Researcher: The target is an SseB family protein from Leucobacter: MLAEAGDIGVTPEGRTVEKTQELSIVTVAGPDGRRTMPVFGSVDTMQAWNPNARPIPVPGPQAALAAAQEGTDLIVVDPGTPEREFGVRRTQLEAVARGLRVLPAWADPEVAAAFRASIAEEPRIHDVVLEPGDPEGRLLAPETEVILVLVPGLDRSALQEVLAGVQQRWAGDALIASRVDSLHLSIRSLGSDRAAH

The starting minibinder is: MSLSDVLKELRKLFKDDPKLFKQIKIALESHMGIHNIPGFSKEDLEEAAKKFQKSFKKLLDEIKKKSSKLPEDVKKYLKENFGIN

Structure prediction before any mutation:
Amino acid sequence: MLAEAGDIGVTPEGRTVEKTQELSIVTVAGPDGRRTMPVFGSVDTMQAWNPNARPIPVPGPQAALAAAQEGTDLIVVDPGTPEREFGVRRTQLEAVARGLRVLPAWADPEVAAAFRASIAEEPRIHDVVLEPGDPEGRLLAPETEVILVLVPGLDRSALQEVLAGVQQRWAGDALIASRVDSLHLSIRSLGSDRAAH
Amino acid sequence: MSLSDVLKELRKLFKDDPKLFKQIKIALESHMGIHNIPGFSKEDLEEAAKKFQKSFKKLLDEIKKKSSKLPEDVKKYLKENFGIN
Repeated sequence: MLAEAGDIGVTPEGRTVEKTQELSIVTVAGPDGRRTMPVFGSVDTMQAWNPNARPIPVPGPQAALAAAQEGTDLIVVDPGTPEREFGVRRTQLEAVARGLRVLPAWADPEVAAAFRASIAEEPRIHDVVLEPGDPEGRLLAPETEVILVLVPGLDRSALQEVLAGVQQRWAGDALIASRVDSLHLSIRSLGSDRAAH
Repeated sequence: MSLSDVLKELRKLFKDDPKLFKQIKIALESHMGIHNIPGFSKEDLEEAAKKFQKSFKKLLDEIKKKSSKLPEDVKKYLKENFGIN
């Protein structure tokens, strides 16, 4: 399936392709076992991936709609091209299908606000920071790195209580659950005496 | 075996309730951060799993109801990391 990254509406840096053909859906297993639809910005990248592939030009929103209808978890653009390949995660498919700009969760102000709210009444948490977990979009790591910065000097029981509370608030937050594709939690302490508690 | 492999199986198991799966996913992903705390002993991890079990009892009971359909290595991973039997 041929579609430009800009047609998908996620970090538009790819090549332009013409819309001329019927949609044909191919779904494969991705690196993490998720059902994946490959999409190509050029015939050259498609044929390098599968020499027998038939080019079917399609707009990015139509590819995203087809992926959603097939129950596909991921679109991978230009698989096998380390400098251009990137993934469109299921949390982004609806926005791509509608031609809207899509932000990863770590760049979404509403997601940032939800995480900020989750620590507002917990003074033992100094800060929560969202960073790219998979900055090149290559699906090599979870989408969002969540960095939780704790005040120093918590004993282990207090630490476990604090973590259980904030994790429960995250899991119960509909916006976090719907917009965060995947997360990796990192726990840090202000200062150098953190792990020795 | 990775948490991603386990989540793949849980996604299949809860295909008819994707909202519930998303809650389970966030709970499991966030809890794995405990394993990143330097100096936590095996006993500390076991205590954290008990608190996790208490906090998420309803979500984990949904997994337990369907656990017979999970591969043995997935069930072992859930038991060792989250205390799910």

Modeller: All structures and outcomes here are computed, not measured, and may not reflect real binding.

Researcher: Is the binder mutant Ser30Asp with Pro38Val beneficial, detrimental or neutral?

Modeller: Strongly detrimental, as predicted, with no reliable placement. Ser30 nestles against target Gln167 and Trp170, where a charge may be hard to bury. Loop residue Pro38 has no lasting contact, but could matter for shape.

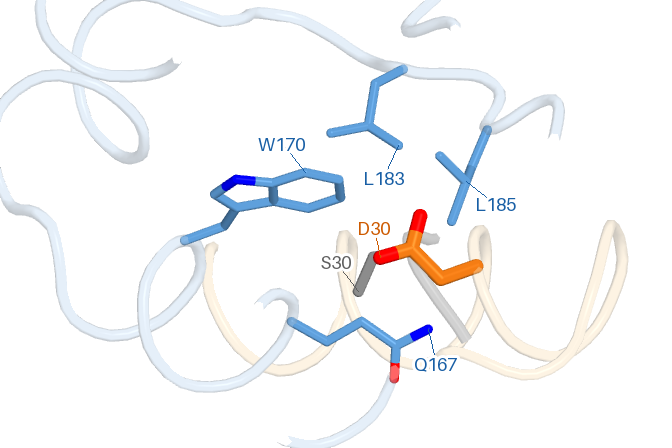
Ser30Asp overlaid on the earlier pose near Gln167 and Trp170, with the old side chain gray, the new orange and target residues blue. Throughout, dashed lines are the polar contacts of just the one model drawn; the discussion ignores those that don't recur across predictions.

Researcher: Would Glu29Val with Ile34Val strengthen the grip?

Modeller: No, the predicted grip is far weaker and the pose uncertain. In the second helix, Glu29 hydrogen-bonds to target Leu183's backbone, which valine's side chain cannot do, and Ile34 touches target Leu163.

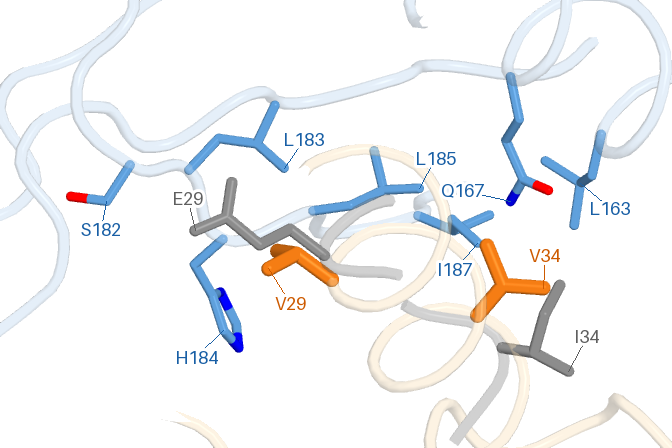
Glu29Val and Ile34Val overlaid on the earlier pose near Leu163 and Leu183.

Researcher: Is Gly33Asn with Ile37Ala likely to make the binder stickier?

Modeller: No, likely far less sticky, without a dependable pose. Gly33 skims target Leu185 and Ile187, perhaps leaving asparagine no room. Alanine also shortens the loop side chain covering target Leu159 and Ile187.

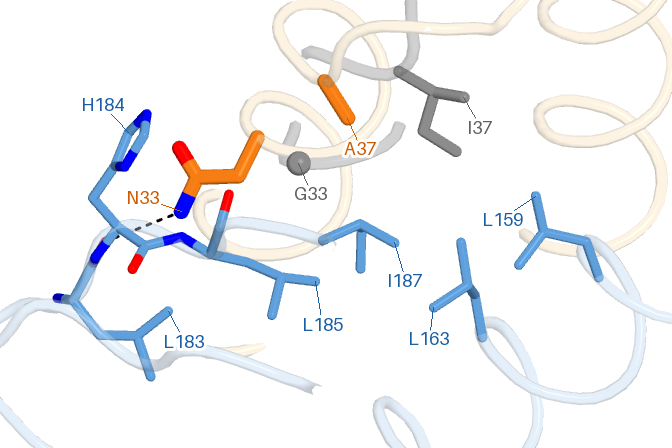
Gly33Asn and Ile37Ala near Leu159, Leu185 and Ile187.

Researcher: Does Lys22Arg with Ser55Ala improve binding?

Modeller: Yes, in the prediction, and this mutant becomes the reference. Arg22 keeps lysine's contact with target Ala177 and adds target Arg90, despite their like charges. In the third helix, Ala55 retains a backbone hydrogen bond to target Gln168 and now rests against it. Either added contact could help.

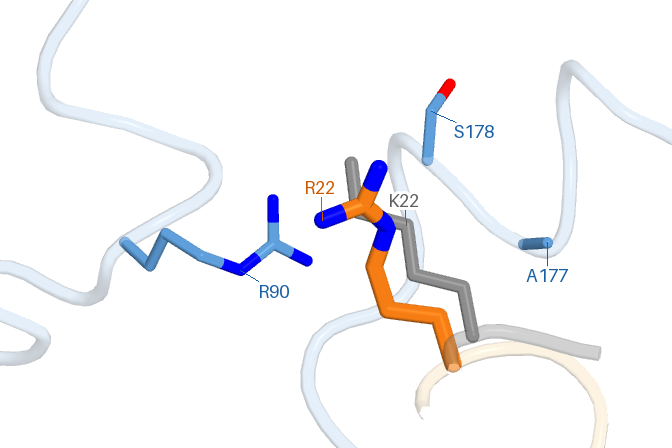
Lys22Arg near Arg90 and Ala177.

Researcher: Which label fits Arg22Lys with Ser30Gly?

Modeller: Strongly detrimental, by prediction, leaving the placement unclear. Lys22 is compatible with the starting pose, so suspicion falls on glycine, which removes the side chain against target Trp170 and may loosen the helix.

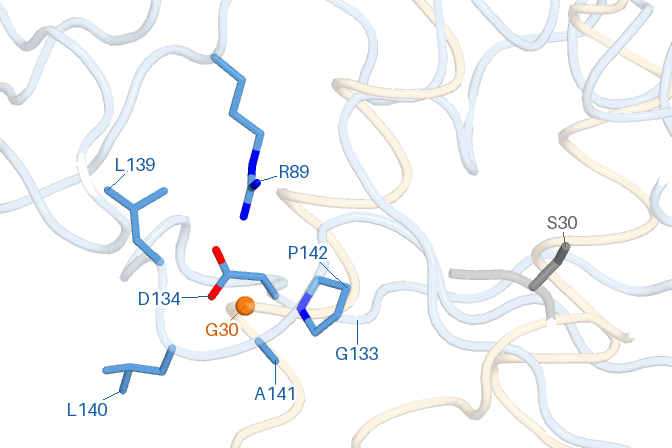
Ser30Gly overlaid on the earlier pose, with target Arg89, Asp134 and Leu139 among the residues drawn.

Researcher: Would Arg22Asn with Glu29Ala tighten the hold?

Modeller: No, the modelled hold is much weaker, with no settled pose. Asparagine may fall short of target Arg90, and alanine cannot make Glu29's hydrogen bond to the target strand.

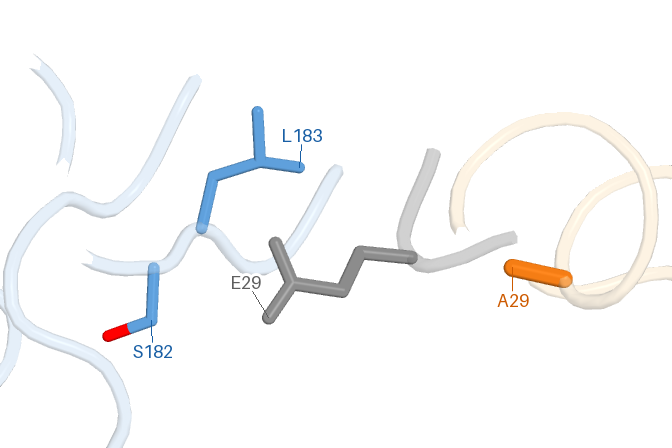
Glu29Ala overlaid on the earlier pose near Ser182 and Leu183.

Researcher: Is Ser4Thr with Ile37Ala likely to be stickier?

Modeller: No, likely less sticky. Thr4 sits closer to target Asp32, but Ala37 only grazes target Ile187, suggesting lost hydrophobic cover. The pose survives here, hinting that Gly33Asn contributes to the earlier loss, though the backgrounds differ.

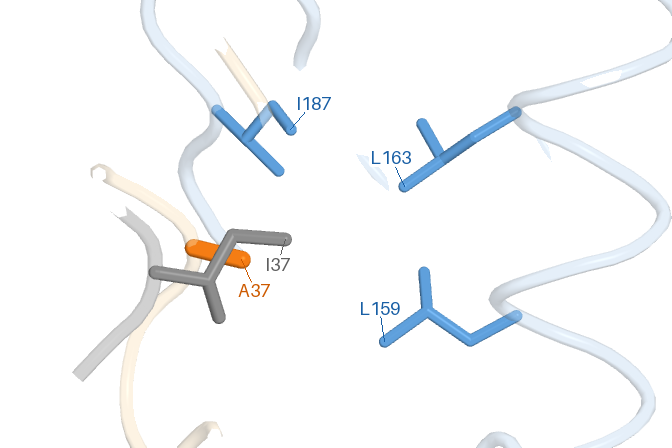
Ile37Ala near Leu159, Leu163 and Ile187.

Researcher: Does Gln23Thr with Phe56Trp improve binding?

Modeller: No, predicted binding is much worse. Thr23 makes fuller contact with target Ala171, while Trp56 keeps target Gln168 and Ala171 but loses Gln167. The larger ring may fit this helix face poorly.

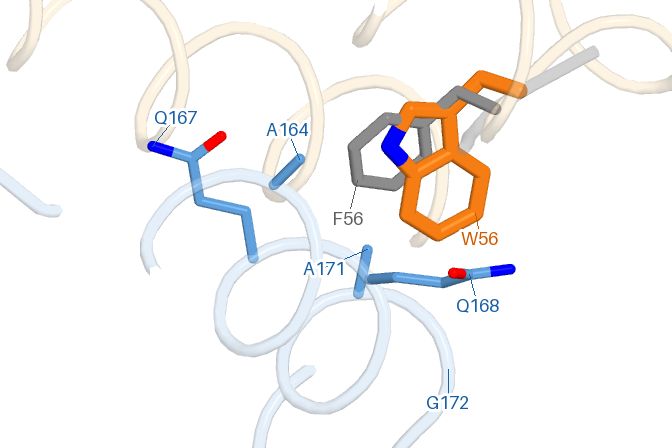
Phe56Trp near Gln167, Gln168 and Ala171.

Researcher: How would you label Arg11Tyr with Lys25Met?

Modeller: Strongly detrimental, according to the model. Binder Arg11's salt bridge with target Asp73 becomes a hydrogen bond from neutral tyrosine. Met25 still touches target Ser182 but loses lysine's hydrogen bond to the Asp181 backbone. Both positive charges may be useful.

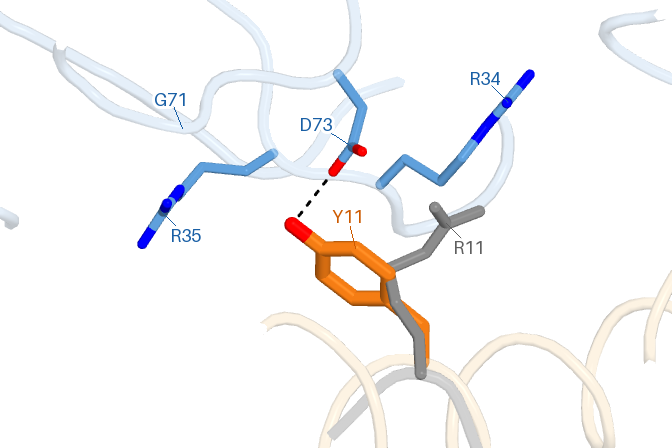
Arg11Tyr near Arg34 and Asp73.

Researcher: Would Glu29Asp with Ala55Arg strengthen the grip?

Modeller: No, the computed grip weakens greatly. Asp29 keeps the bond to target Leu183 but leaves Ser182, while Arg55 adds contact with target Ala164 and hydrogen bonding to Gln168. Binder Ala48 loses target Gln160. These contacts don't readily explain so large a drop.

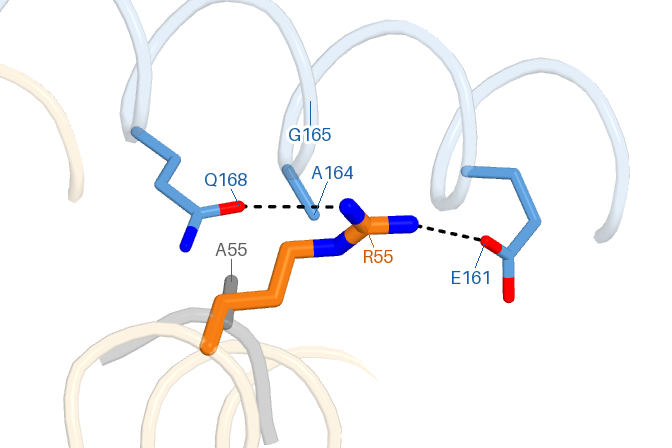
Ala55Arg near Ala164 and Gln168.

Researcher: Is Lys8Glu with Glu29Ser likely to add stickiness?

Modeller: No, likely far less sticky, and the placement is doubtful. Lys8 touches target Gly33, so glutamate could be repelled by neighbouring Asp32. Serine is probably too short to replace Glu29 against the target strand.

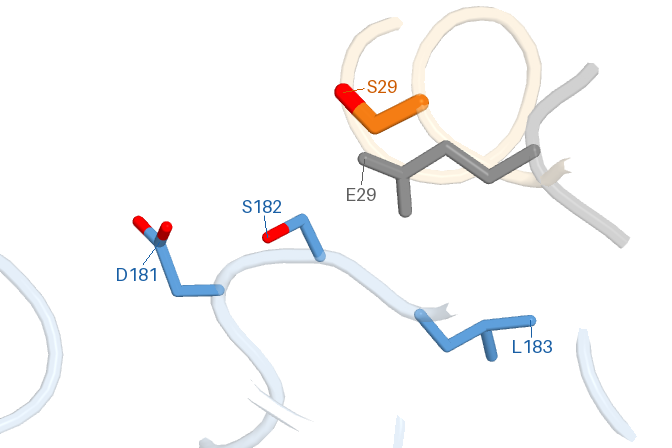
Glu29Ser near Asp181, Ser182 and Leu183.

Researcher: Does Ile26Ala with Glu29Ala improve binding?

Modeller: No, it is predicted to be far worse, with no trustworthy pose. Ile26 fills a hydrophobic patch of target Trp170, Ala171 and Leu183. Trimming it along with Glu29 probably strips both packing and polar anchoring from the second helix.

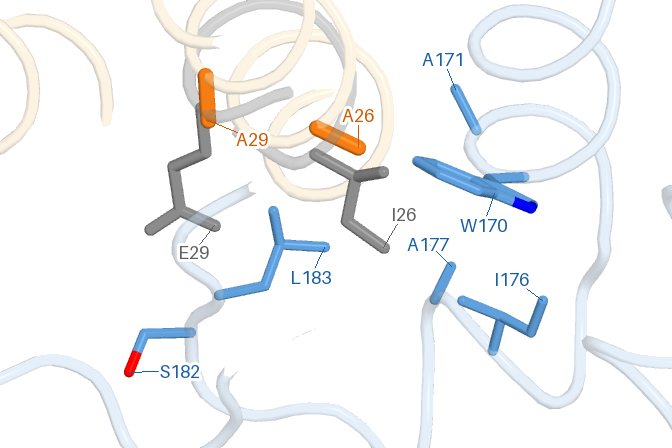
Ile26Ala and Glu29Ala overlaid on the earlier pose near Trp170, Ala171 and Leu183.

Researcher: Is Gln23Arg with Ile34Val beneficial, detrimental or neutral?

Modeller: Beneficial, as predicted, and it becomes the reference. Arg23, like glutamine, only brushes the target near Ala171, and Val34 eases off target Leu163. The gain may come from binder Asn36's new hydrogen bond to target Leu185's backbone. Since Val34 is tolerated, Glu29Val looks the likelier cause of that earlier pair's loss.

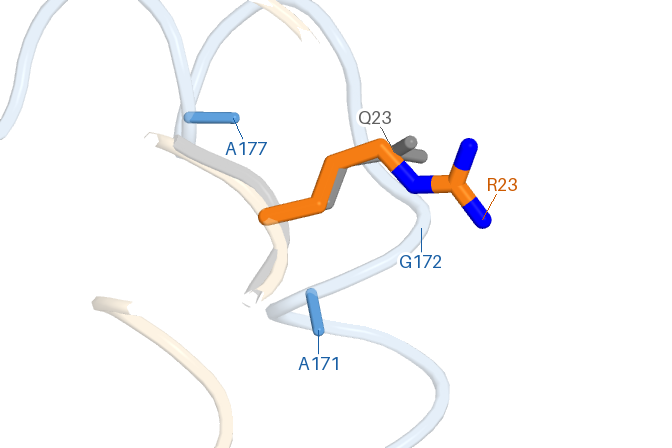
Gln23Arg near Ala171, Gly172 and Ala177.

Researcher: Would Arg22Tyr with Gly39Asp strengthen the hold?

Modeller: No, the predicted hold weakens. Tyr22 hydrogen-bonds to target Asp73 and still meets Arg90, but leaves Ala177. Asp39 keeps the backbone bond to target Arg156, though this loop may prefer glycine's flexibility.

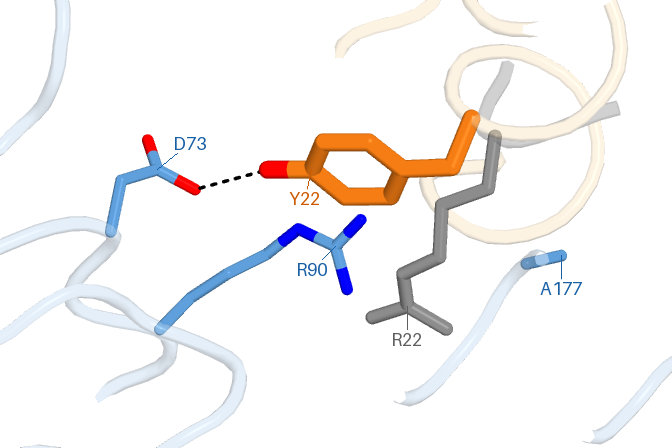
Arg22Tyr near Asp73, Arg90 and Ala177.

Researcher: Is Lys8Ala with Ala27Leu likely to be stickier?

Modeller: Yes, likely stickier, making this the reference. Residue 8 shifts from target Gly33 to Asp32. Where Ala27 only skims target Ala171, leucine lies against it and Gln167, with a backbone hydrogen bond to the latter. Binder Ile26 also shifts toward target Ile176. Filling the gap plausibly helps, though neither swap is isolated.

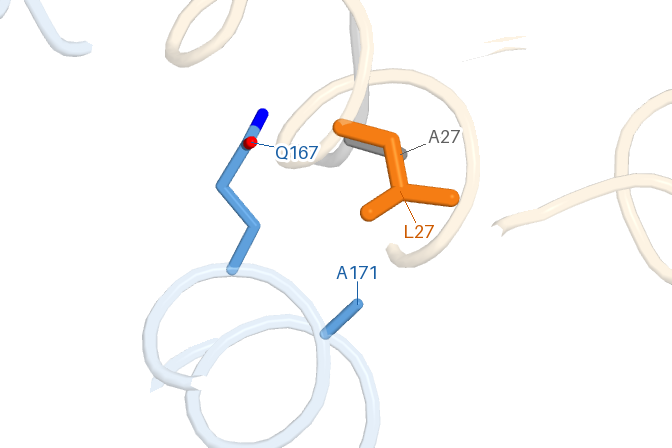
Ala27Leu near Gln167 and Ala171.

Researcher: Does Gly39Ala with Phe56Tyr improve binding?

Modeller: No, modelled binding is much worse. Ala39 keeps the backbone bond to target Arg156. Tyr56 adds hydrogen bonds to the target backbone at Ala164 and Gln168, but binder Leu27 and Ser30's side chain lose theirs to target Gln167. The hydroxyl may displace its neighbours, or alanine may strain the loop.

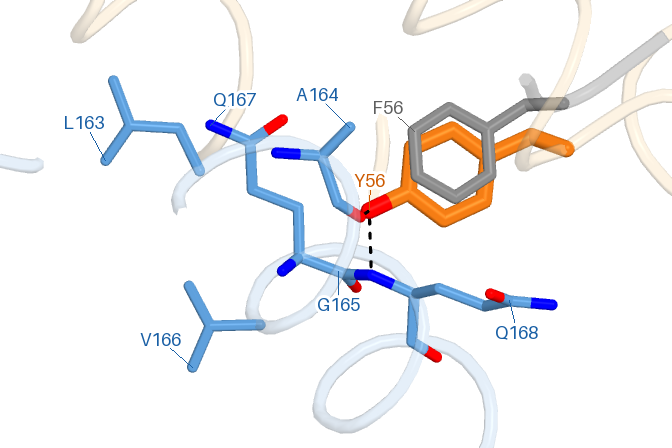
Phe56Tyr near Ala164, Gln167 and Gln168.

Researcher: Which label fits Leu27Tyr with Phe56Ala?

Modeller: About neutral in the prediction, so the reference stays. Ala56 gives up nearly all of phenylalanine's contact, while Tyr27 covers target Gln167 and Ala171 and extends to Gln168. One ring may be standing in for the other.

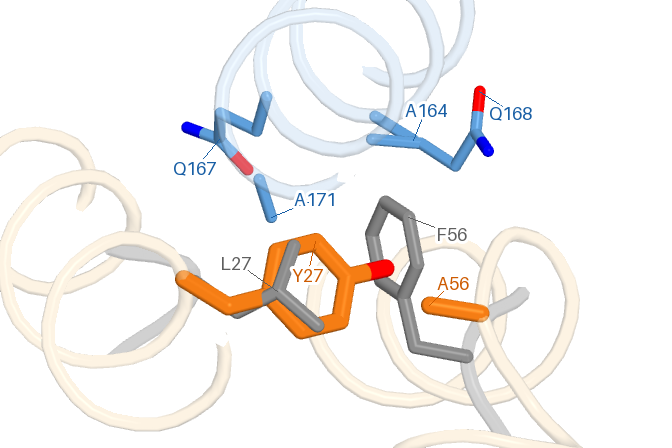
Leu27Tyr and Phe56Ala near Ala164, Gln167, Gln168 and Ala171.

Researcher: Which design is best overall?

Modeller: The one carrying Lys8Ala, Lys22Arg, Gln23Arg, Ala27Leu, Ile34Val and Ser55Ala. It is predicted to bind far better than the start, with a confidently modelled interface.

Its sequence is: MSLSDVLAELRKLFKDDPKLFRRIKILLESHMGVHNIPGFSKEDLEEAAKKFQKAFKKLLDEIKKKSSKLPEDVKKYLKENFGIN

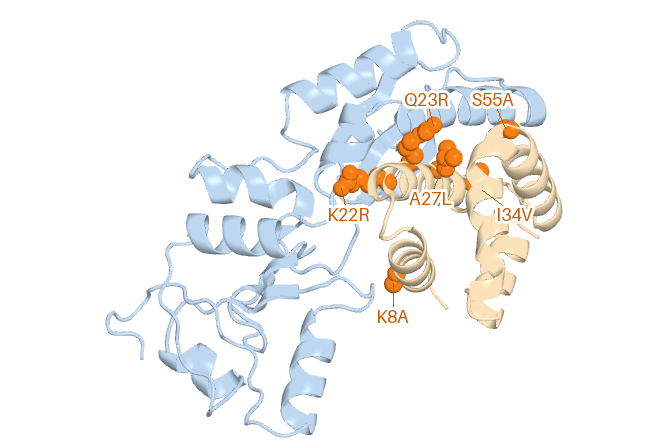
The whole final complex, target pale blue and binder pale orange, with side chains that differ from the start as orange spheres.

Researcher: What does this target want from a binder?

Modeller: The predictions favor hydrophobic cover of the target helix around Gln167, Trp170 and Ala171, supplied by binder Ile26, Leu27 and Phe56, with small, polar Ser30 beside them. On the target strands, they favor binder Glu29 hydrogen-bonding to Leu183, Asn36 to Leu185, and Ile37 covering Ile187. At the edges, the favored design keeps long, positive side chains at binder positions 11, 22, 23 and 25, and binder Asp44 forms a salt bridge with target Arg156.

They disfavor replacing binder Glu29 or Ser30, trimming Ile26 or Ile37, adding side chains at Gly33 or Gly39, and enlarging Phe56. Because the swaps come in pairs, each preference is an inference, firmest for Glu29, where every mutant that replaces it fares far worse.